# Nanobody substitutions at the surface of a MIP18 family-like protein

The starting design is a nanobody directed at a MIP18 family-like domain-containing protein from the TACK group of archaea.

Target sequence: MPNFRCVGVGVNREEIKRKVIEALKEVYDPEIPVDVYNLGLVYDINVDDEGNVKVVLGATAPGCPVAYMIVAQAEEAIRRKVPEAKNVQVELDLYRPWDPRRITKEGREKLKALYGYDIVEEMIKRMGLDSDNQQGA

Starting nanobody: QVQLVESGGGLVQVGGSLRLSCVVSGSTFILGDMGWYRQAPGKRREMVADIIFSVLPSYAGSVKGRFTISRDNAKKTSYLQMNNVKPEDTGVYYCRLLERGDYWGQGTQVTVSS

Predicted complex (target, then binder):
């Protein structure tokens, strides 16, 4: 008996992507107890028509030795949480510098609770990013 | 108990260099913001430099371009590299850790002489 004969199940790429996001929310920075998704470290998630998954991660600082460990943890988490994914490839992009404006609203609130102030606002100021962006008030 | 111990202070000639260190114990260190403050005789303690999120420094205008703050998380240590020092840099330098609480070292004297 084929394992997939009940299937009107074509690859639902949006459901796989949603599950990948949930898996990535289980992957924490080893120093900062916030997940890589909410830290804005997930640069791309691609799911093709066959259910192959490619994820591109950034790093908060160039040359961070922890980044390779996060790649491995992300691959494992996706495999565990998204068993319908065919191939899973997670790679690191060190060419695009991390931008704190990529931190999600949830990530910003988590960091605020951890640091006791709106540290994301201060990061944006120190990096000179607030003048380059239309700020909603 | 969180403890901060500064070292590296002393006498330095105008235009010279000095490196201050602050070793932190009793803390995870990583989530803390580190800072260096100074107090000159007869003046209030003022910020010299701080570093947030482990990687983003800020400097007082009077030291920008001359001083560099850094940290080594494996050694739980913050550094203040002081270059091209001036007489107005004389004072007691304090290390600060803002983590869950607000912690200060006992200070290290820096004296700039001609």
């Amino acid at each position: 008996m084929p394992n997939f004969r009940c299937v009107g199940v074509g690859v639902n790429r949006e459901e796989i992507k949603r599950k990948v996001i949930e898996a990535l929310k289980e992957v924490y920075d080893p120093e900062i107890p916030v997940d890589v998704y909410n830290l804005g470290l997930v640069y791309d998630i691609n799911v093709d028509d066959e259910g192959n998954v490619k994820v591109v991660l950034g790093a908060t600082a160039p040359g961070c030795p922890v980044a390779y460990m996060i790649v491995a943890q992300a691959e494992e988490a996706i495999r565990r949480k998204v068993p319908e994914a065919k191939n899973v490839q997670v790679e690191l992009d060190l060419y695009r510098p991390w931008d704190p404006r990529r931190i999600t609203k949830e990530g910003r609130e988590k960091l605020k609770a951890l640091y006791g102030y709106d540290i994301v606002e201060e990061m944006i100021k120190r990096m000179g990013l607030d003048s380059d962006n239309q700020q909603g008030a | 108990q969180v403890q901060l111990v500064e070292s590296g202070g002393g006498l330095v000639q105008v235009g010279g260099s000095l490196r201050l260190s602050c070793v932190v114990s009793g803390s995870t260190f990583i989530l803390g913001d580190m800072g260096w403050y100074r107090q000159a005789p007869g003046k209030r303690r003022e910020m010299v430099a701080d570093i947030i999120f482990s990687v983003l420094p800020s400097y007082a205008g009077s030291v920008k371009g001359r001083f560099t703050i850094s940290r080594d998380n494996a050694k739980k240590t913050s550094y203040l590299q002081m270059n091209n020092v001036k007489p107005e840099d004389t004072g007691v330098y304090y290390c600060r850790l803002l983590e869950r609480g607000d912690y200060w070292g006992q200070g290290t004297q820096v004296t700039v002489s001609s």

Numbering is sequential along each chain. Each mutant's effect is inferred from modelling, so structures and outcomes are computed, not measured.

Binder CDR1 lies along target Glu31, Pro33 and Tyr115, with binder Asp33 hydrogen-bonded to target Tyr117. In CDR2, Phe53 sits among target Ile32, Trp98, Tyr115, Ile119 and Met123. Binder Ile52, Leu56 and Ser58 cover the target helix carrying Arg126, which forms a salt bridge with binder Asp50.

## The loops around target Tyr115 and Tyr117

The Asp33Glu, Leu56Val, Leu98Arg mutant is predicted to gain affinity over the start. The longer binder Glu33 keeps the bond to target Tyr117 and reaches a salt bridge with target Arg126, while binder Arg98 newly rests against that tyrosine. Binder Val56 retains only target Met127. The pose also shifts, so credit cannot be assigned. This mutant becomes the running best.

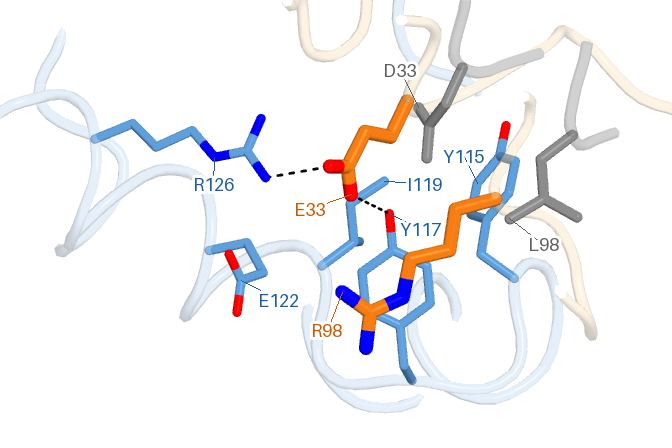
Asp33Glu and Leu98Arg near target Tyr117 and Arg126, with old side chains in gray, new ones in orange and target residues in blue. Here and below, any dashes link polar atoms that lie close in one sampled model; the text follows the consensus of the predictions, so the two can differ.

Carrying Ile30Pro and Glu99Phe, the binder is improved in predicted binding, and both are carried forward. Binder Pro30 keeps the contact with target Pro33 and the backbone hydrogen bond to target Tyr115, perhaps stiffening the loop. Binder Phe99 covers target Leu114 as well as Tyr115, a nonpolar patch plausibly better suited to a ring than a carboxylate. Binder Ser54 also gains a bond to target Glu31.

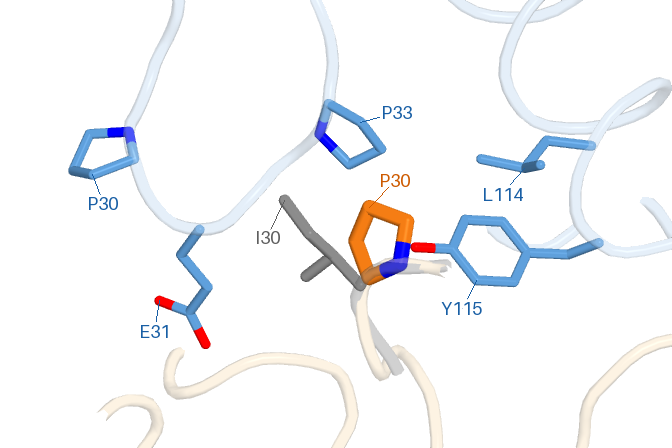
Ile30Pro near target Glu31, Pro33 and Tyr115.

## The CDR2 face and its flanking loops

As for Ile52Phe with Ser54Leu, the binder ends up with much weaker predicted binding. Binder Phe52 adds target Tyr117 to its neighbours, while Leu54 trades hydrogen bonds with target Glu31 for contact with target Ile32, Thr60 and Trp98. Binder Pro30 and Glu33 lose their bonds to the target tyrosines, suggesting that added bulk disturbs the polar fit.

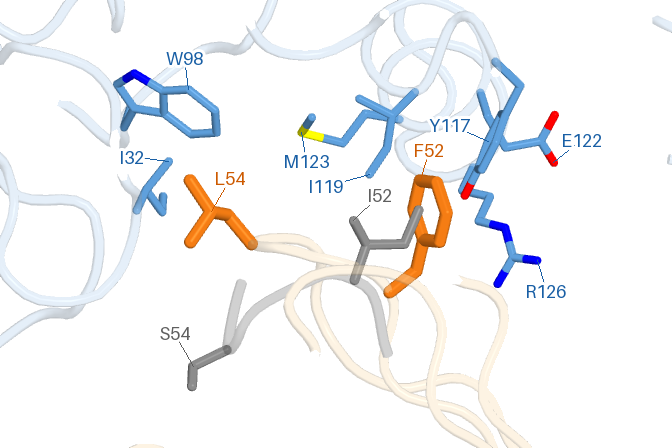
Ile52Phe and Ser54Leu among target Ile32, Trp98, Tyr117 and Met123.

The Ile52Asn, Arg98Gln mutant probably binds far worse, according to the model. No reliable placement emerges, so new contacts cannot be read. Asparagine may be too polar to replace an isoleucine lying against target Ile119 and Met123, but the arginine beside target Tyr117 is also gone.

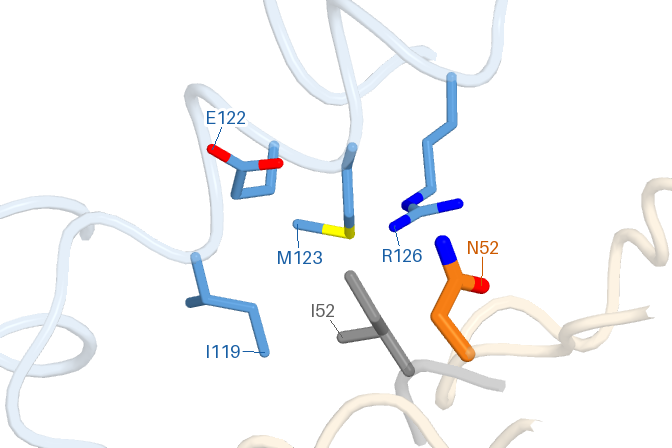
Ile52Asn with target Ile119, Glu122, Met123 and Arg126.

The predicted outcome of Pro30Leu, Ser54Asp and Arg98Pro is a large loss of binding. Binder Leu30 turns to target Leu114 and Tyr115 without the backbone bond, and Pro98 has no lasting partner. Binder Asp54 only grazes target Glu31, as might be expected when an acid replaces a hydrogen-bond donor facing another acid.

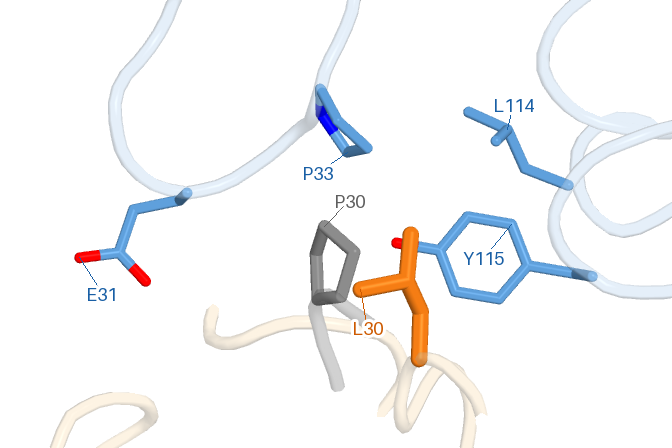
Pro30Leu near target Pro33, Leu114 and Tyr115.

## CDR1 and CDR3 at target Leu114 and Tyr115

The Pro30Leu, Arg100Leu mutant is expected to lose much of the running best's affinity. Binder Leu30 merely brushes target Glu31. Binder Arg100 donates hydrogen bonds to the backbone of target Ala113 and Leu114, which a leucine side chain cannot do; Leu100 keeps only packing and a main-chain bond with target Leu114. The salt bridge from binder Glu33 also breaks.

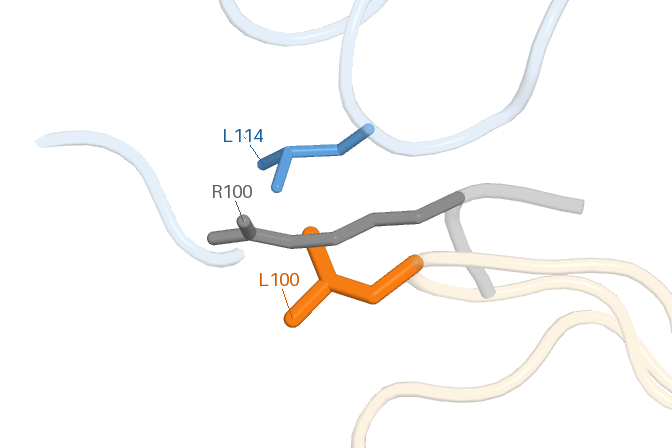
Arg100Leu beside target Leu114, with the old binder laid onto the new pose.

Carrying Pro30Phe and Leu31Tyr, the binder is severely impaired in modelled binding. Binder Phe30 keeps the backbone bond but leaves target Pro33, and Tyr31 is as marginal a partner for target Tyr115 as the leucine. Binder Phe53 and Phe99 also lose contacts, so the larger rings may unsettle neighbouring loops.

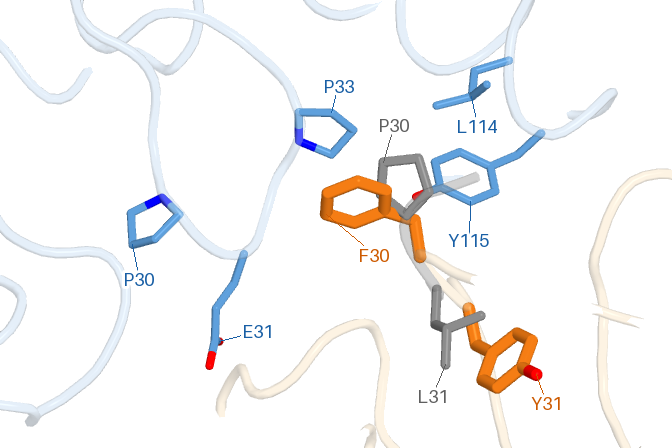
Pro30Phe and Leu31Tyr near target Pro33, Leu114 and Tyr115.

## The target helix and the central surface

As for Val56Asn with Ser58Arg, the binder is predicted to bind about as well as before, and the running best is retained. Binder Asn56 largely withdraws from target Met123, Arg126 and Met127, while Arg58 lies against target Arg126 despite their shared charge. This edge may be tolerant, or the effects may cancel.

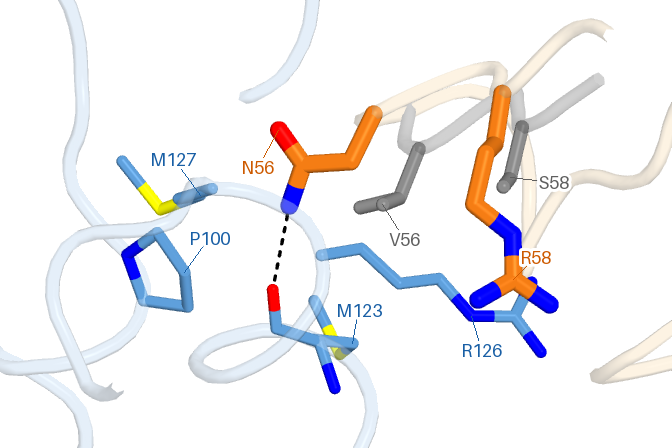
Val56Asn and Ser58Arg near target Met123, Arg126 and Met127.

The Ser54Asp, Arg98Pro, Phe99His mutant probably binds worse, by prediction. Binder His99 preserves the ring contacts and adds a hydrogen bond to the backbone of target Leu114. However, binder Asp54 puts negative charge beside target Glu31, and Pro98 hardly reaches target Tyr117, which may outweigh that bond.

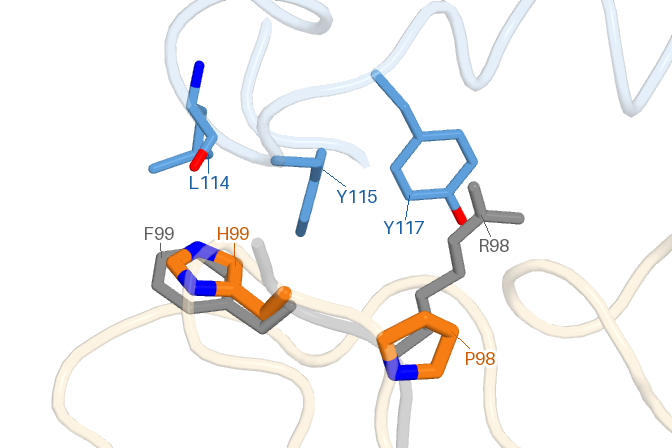
Phe99His and Arg98Pro near target Leu114, Tyr115 and Tyr117.

For Val55Ile with Arg100Pro, the computed outcome is a large loss of binding. Binder Ile55 stays against target Trp98, exchanging target Thr60 for Ile32 and Met123. Binder Pro100 loses every steady contact of the arginine. Proline lacks both a side-chain donor and a backbone NH, making it the likelier cause.

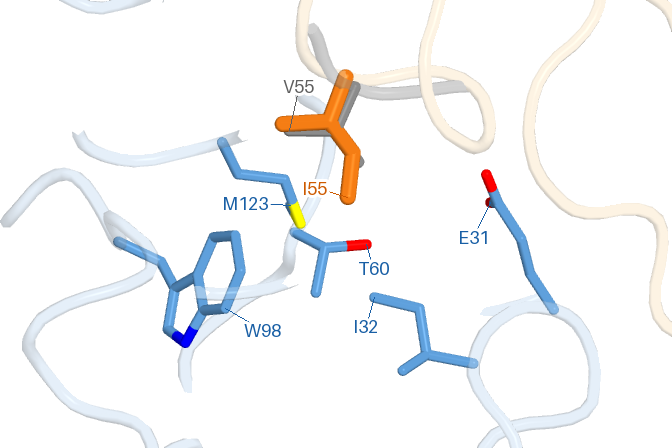
Val55Ile among target Ile32, Thr60, Trp98 and Met123.

## The periphery and the surface around target Glu31

The Thr28Lys, Pro57Ile mutant is predicted to gain affinity and becomes the running best. Neither position holds a steady target contact before or after, while binder Val55 and Asn73 each shed one. The contacts do not explain this result.

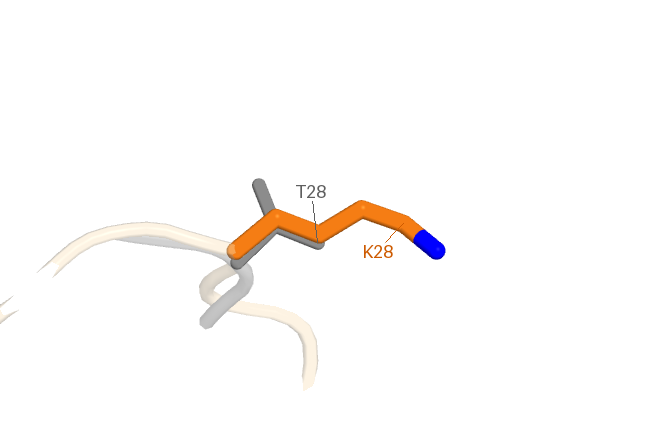
Thr28Lys, with no target residue close enough to be drawn.

Carrying Pro30Leu, Ile52Val and Phe53Leu, the binder is greatly impaired in predicted binding. Binder Leu30 disengages, Val52 loses target Glu122, and Leu53 loses target Glu31 and Pro33. Binder Ser54 also loses its hydrogen bonds. The smaller CDR2 side chains may underfill the site.

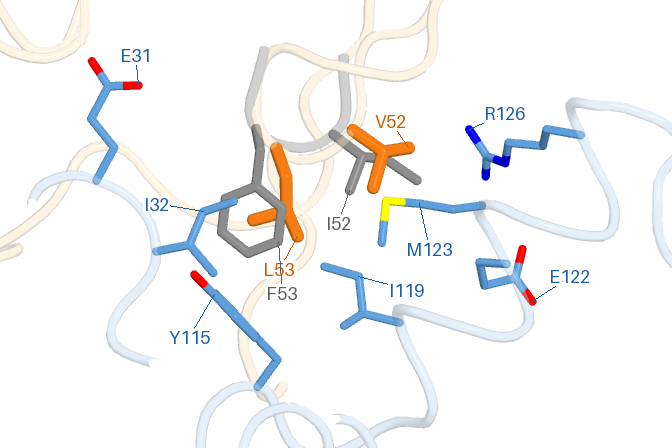
Phe53Leu and Ile52Val among target Glu31, Tyr115, Ile119 and Glu122.

As for Ser54Ile with Phe99Ile, the binder ends up with weaker modelled binding. Binder Ile54 touches target Glu31 and Ala61 but makes no hydrogen bond, and the salt bridge between framework Arg71 and target Glu31 disappears, possibly leaving that acid poorly compensated. Binder Ile99 keeps target Tyr115 but loses Leu114.

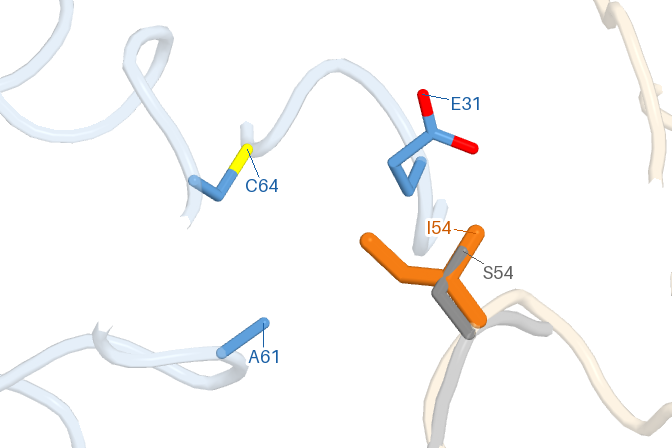
Ser54Ile near target Glu31, Ala61 and Cys64.

The Ser54Ala, Arg100Gly mutant is predicted to bind worse. Binder Ala54 lets go of target Glu31. Binder Gly100 keeps the main-chain bond with target Tyr115 but loses the bonds to target Ala113 and Leu114. Both remove side-chain donors, and their effects cannot be separated.

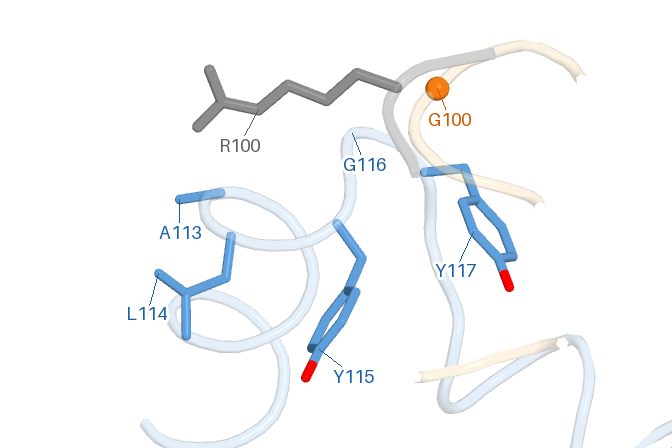
Arg100Gly near target Ala113, Leu114 and Tyr115.

The expected outcome of Phe53Trp with Val55Ala is a loss of binding. Binder Trp53 keeps all the phenylalanine's neighbours, reaches target Leu111 and hydrogen-bonds to target Tyr115, while Ala55 loses target Met123. The larger ring may fit less comfortably, or alanine may leave a gap.

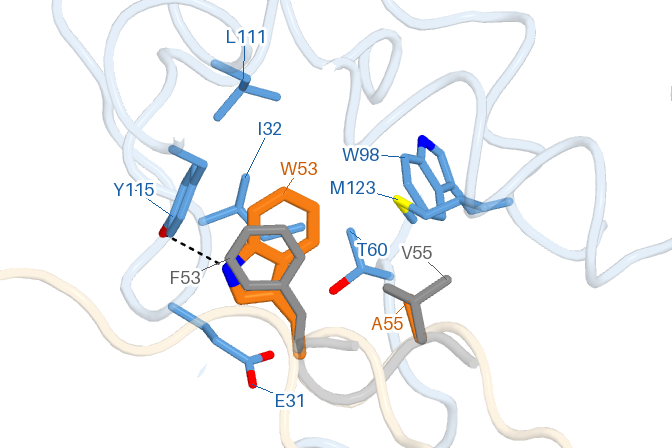
Phe53Trp and Val55Ala among target Trp98, Leu111, Tyr115 and Met123.

The Pro30Val, Phe53Met, Val55Met mutant is predicted to lose affinity sharply. Binder Val30 keeps proline's contacts and adds target Glu31 and Ile32. Binder Met53 reaches target Leu111 but loses Glu31, Pro33 and Met123, and binder Met55 trades target Met123 for Thr60. Binder Ser54 loses its bonds too. Flexible chains may brace this region less well than a ring and a branched residue.

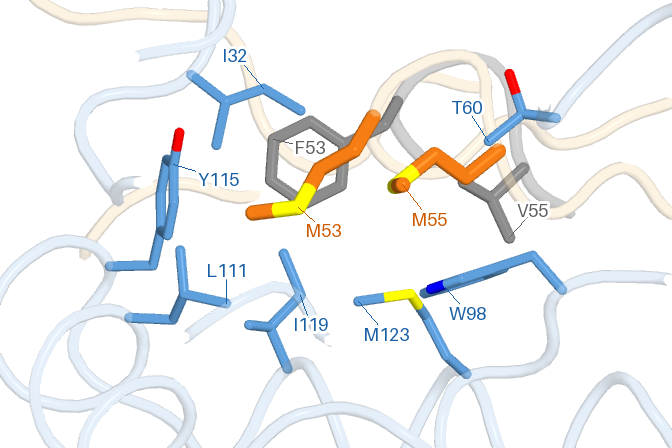
Phe53Met and Val55Met among target Trp98, Leu111, Tyr115 and Met123.

## What the target wants from a binder

The best design overall carries Thr28Lys, Ile30Pro, Asp33Glu, Leu56Val, Pro57Ile, Leu98Arg and Glu99Phe. It is predicted to bind far better than the start, with a confidently modelled interface.

Final nanobody: QVQLVESGGGLVQVGGSLRLSCVVSGSKFPLGEMGWYRQAPGKRREMVADIIFSVVISYAGSVKGRFTISRDNAKKTSYLQMNNVKPEDTGVYYCRLRFRGDYWGQGTQVTVSS

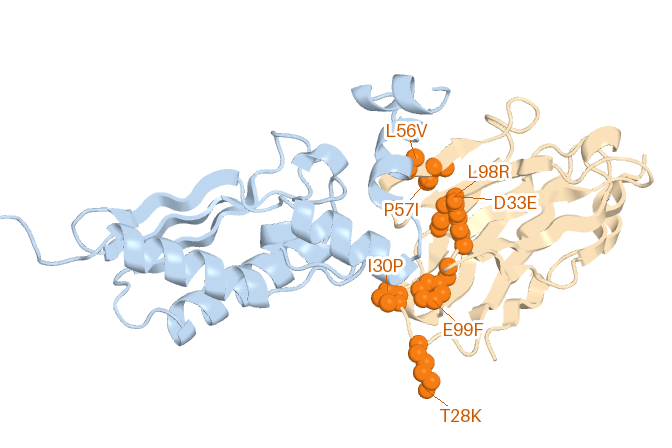
The final complex, with the target in pale blue, the binder in pale orange and side chains that differ from the start as orange spheres.

Because substitutions always come in groups, preferences at single positions are inferences. The predictions favor a nonpolar CDR2 core of binder Ile52, Phe53 and Val55, fitted against target Ile32, Trp98, Tyr115, Ile119 and Met123. They also favor compact binder Pro30 against target Pro33, a ring at binder position 99 over target Leu114 and Tyr115, and binder Arg98 beside target Tyr117.

Around this core, the favored design supplies polar partners. Binder Glu33 and Asp50 pair with target Arg126. Binder Ser54, a small donor, joins framework Arg71 and Asn73 at target Glu31, and binder Arg100 bonds to the backbone of target residues 113 to 115.

Binder positions 56 and 58 appear more permissive. The predictions argue against bulk at binder position 30, resizing the core, an acid or nonpolar residue at 54, and removing the arginine at 100. Added contacts are no assurance of better predicted binding when these hydrogen bonds are lost.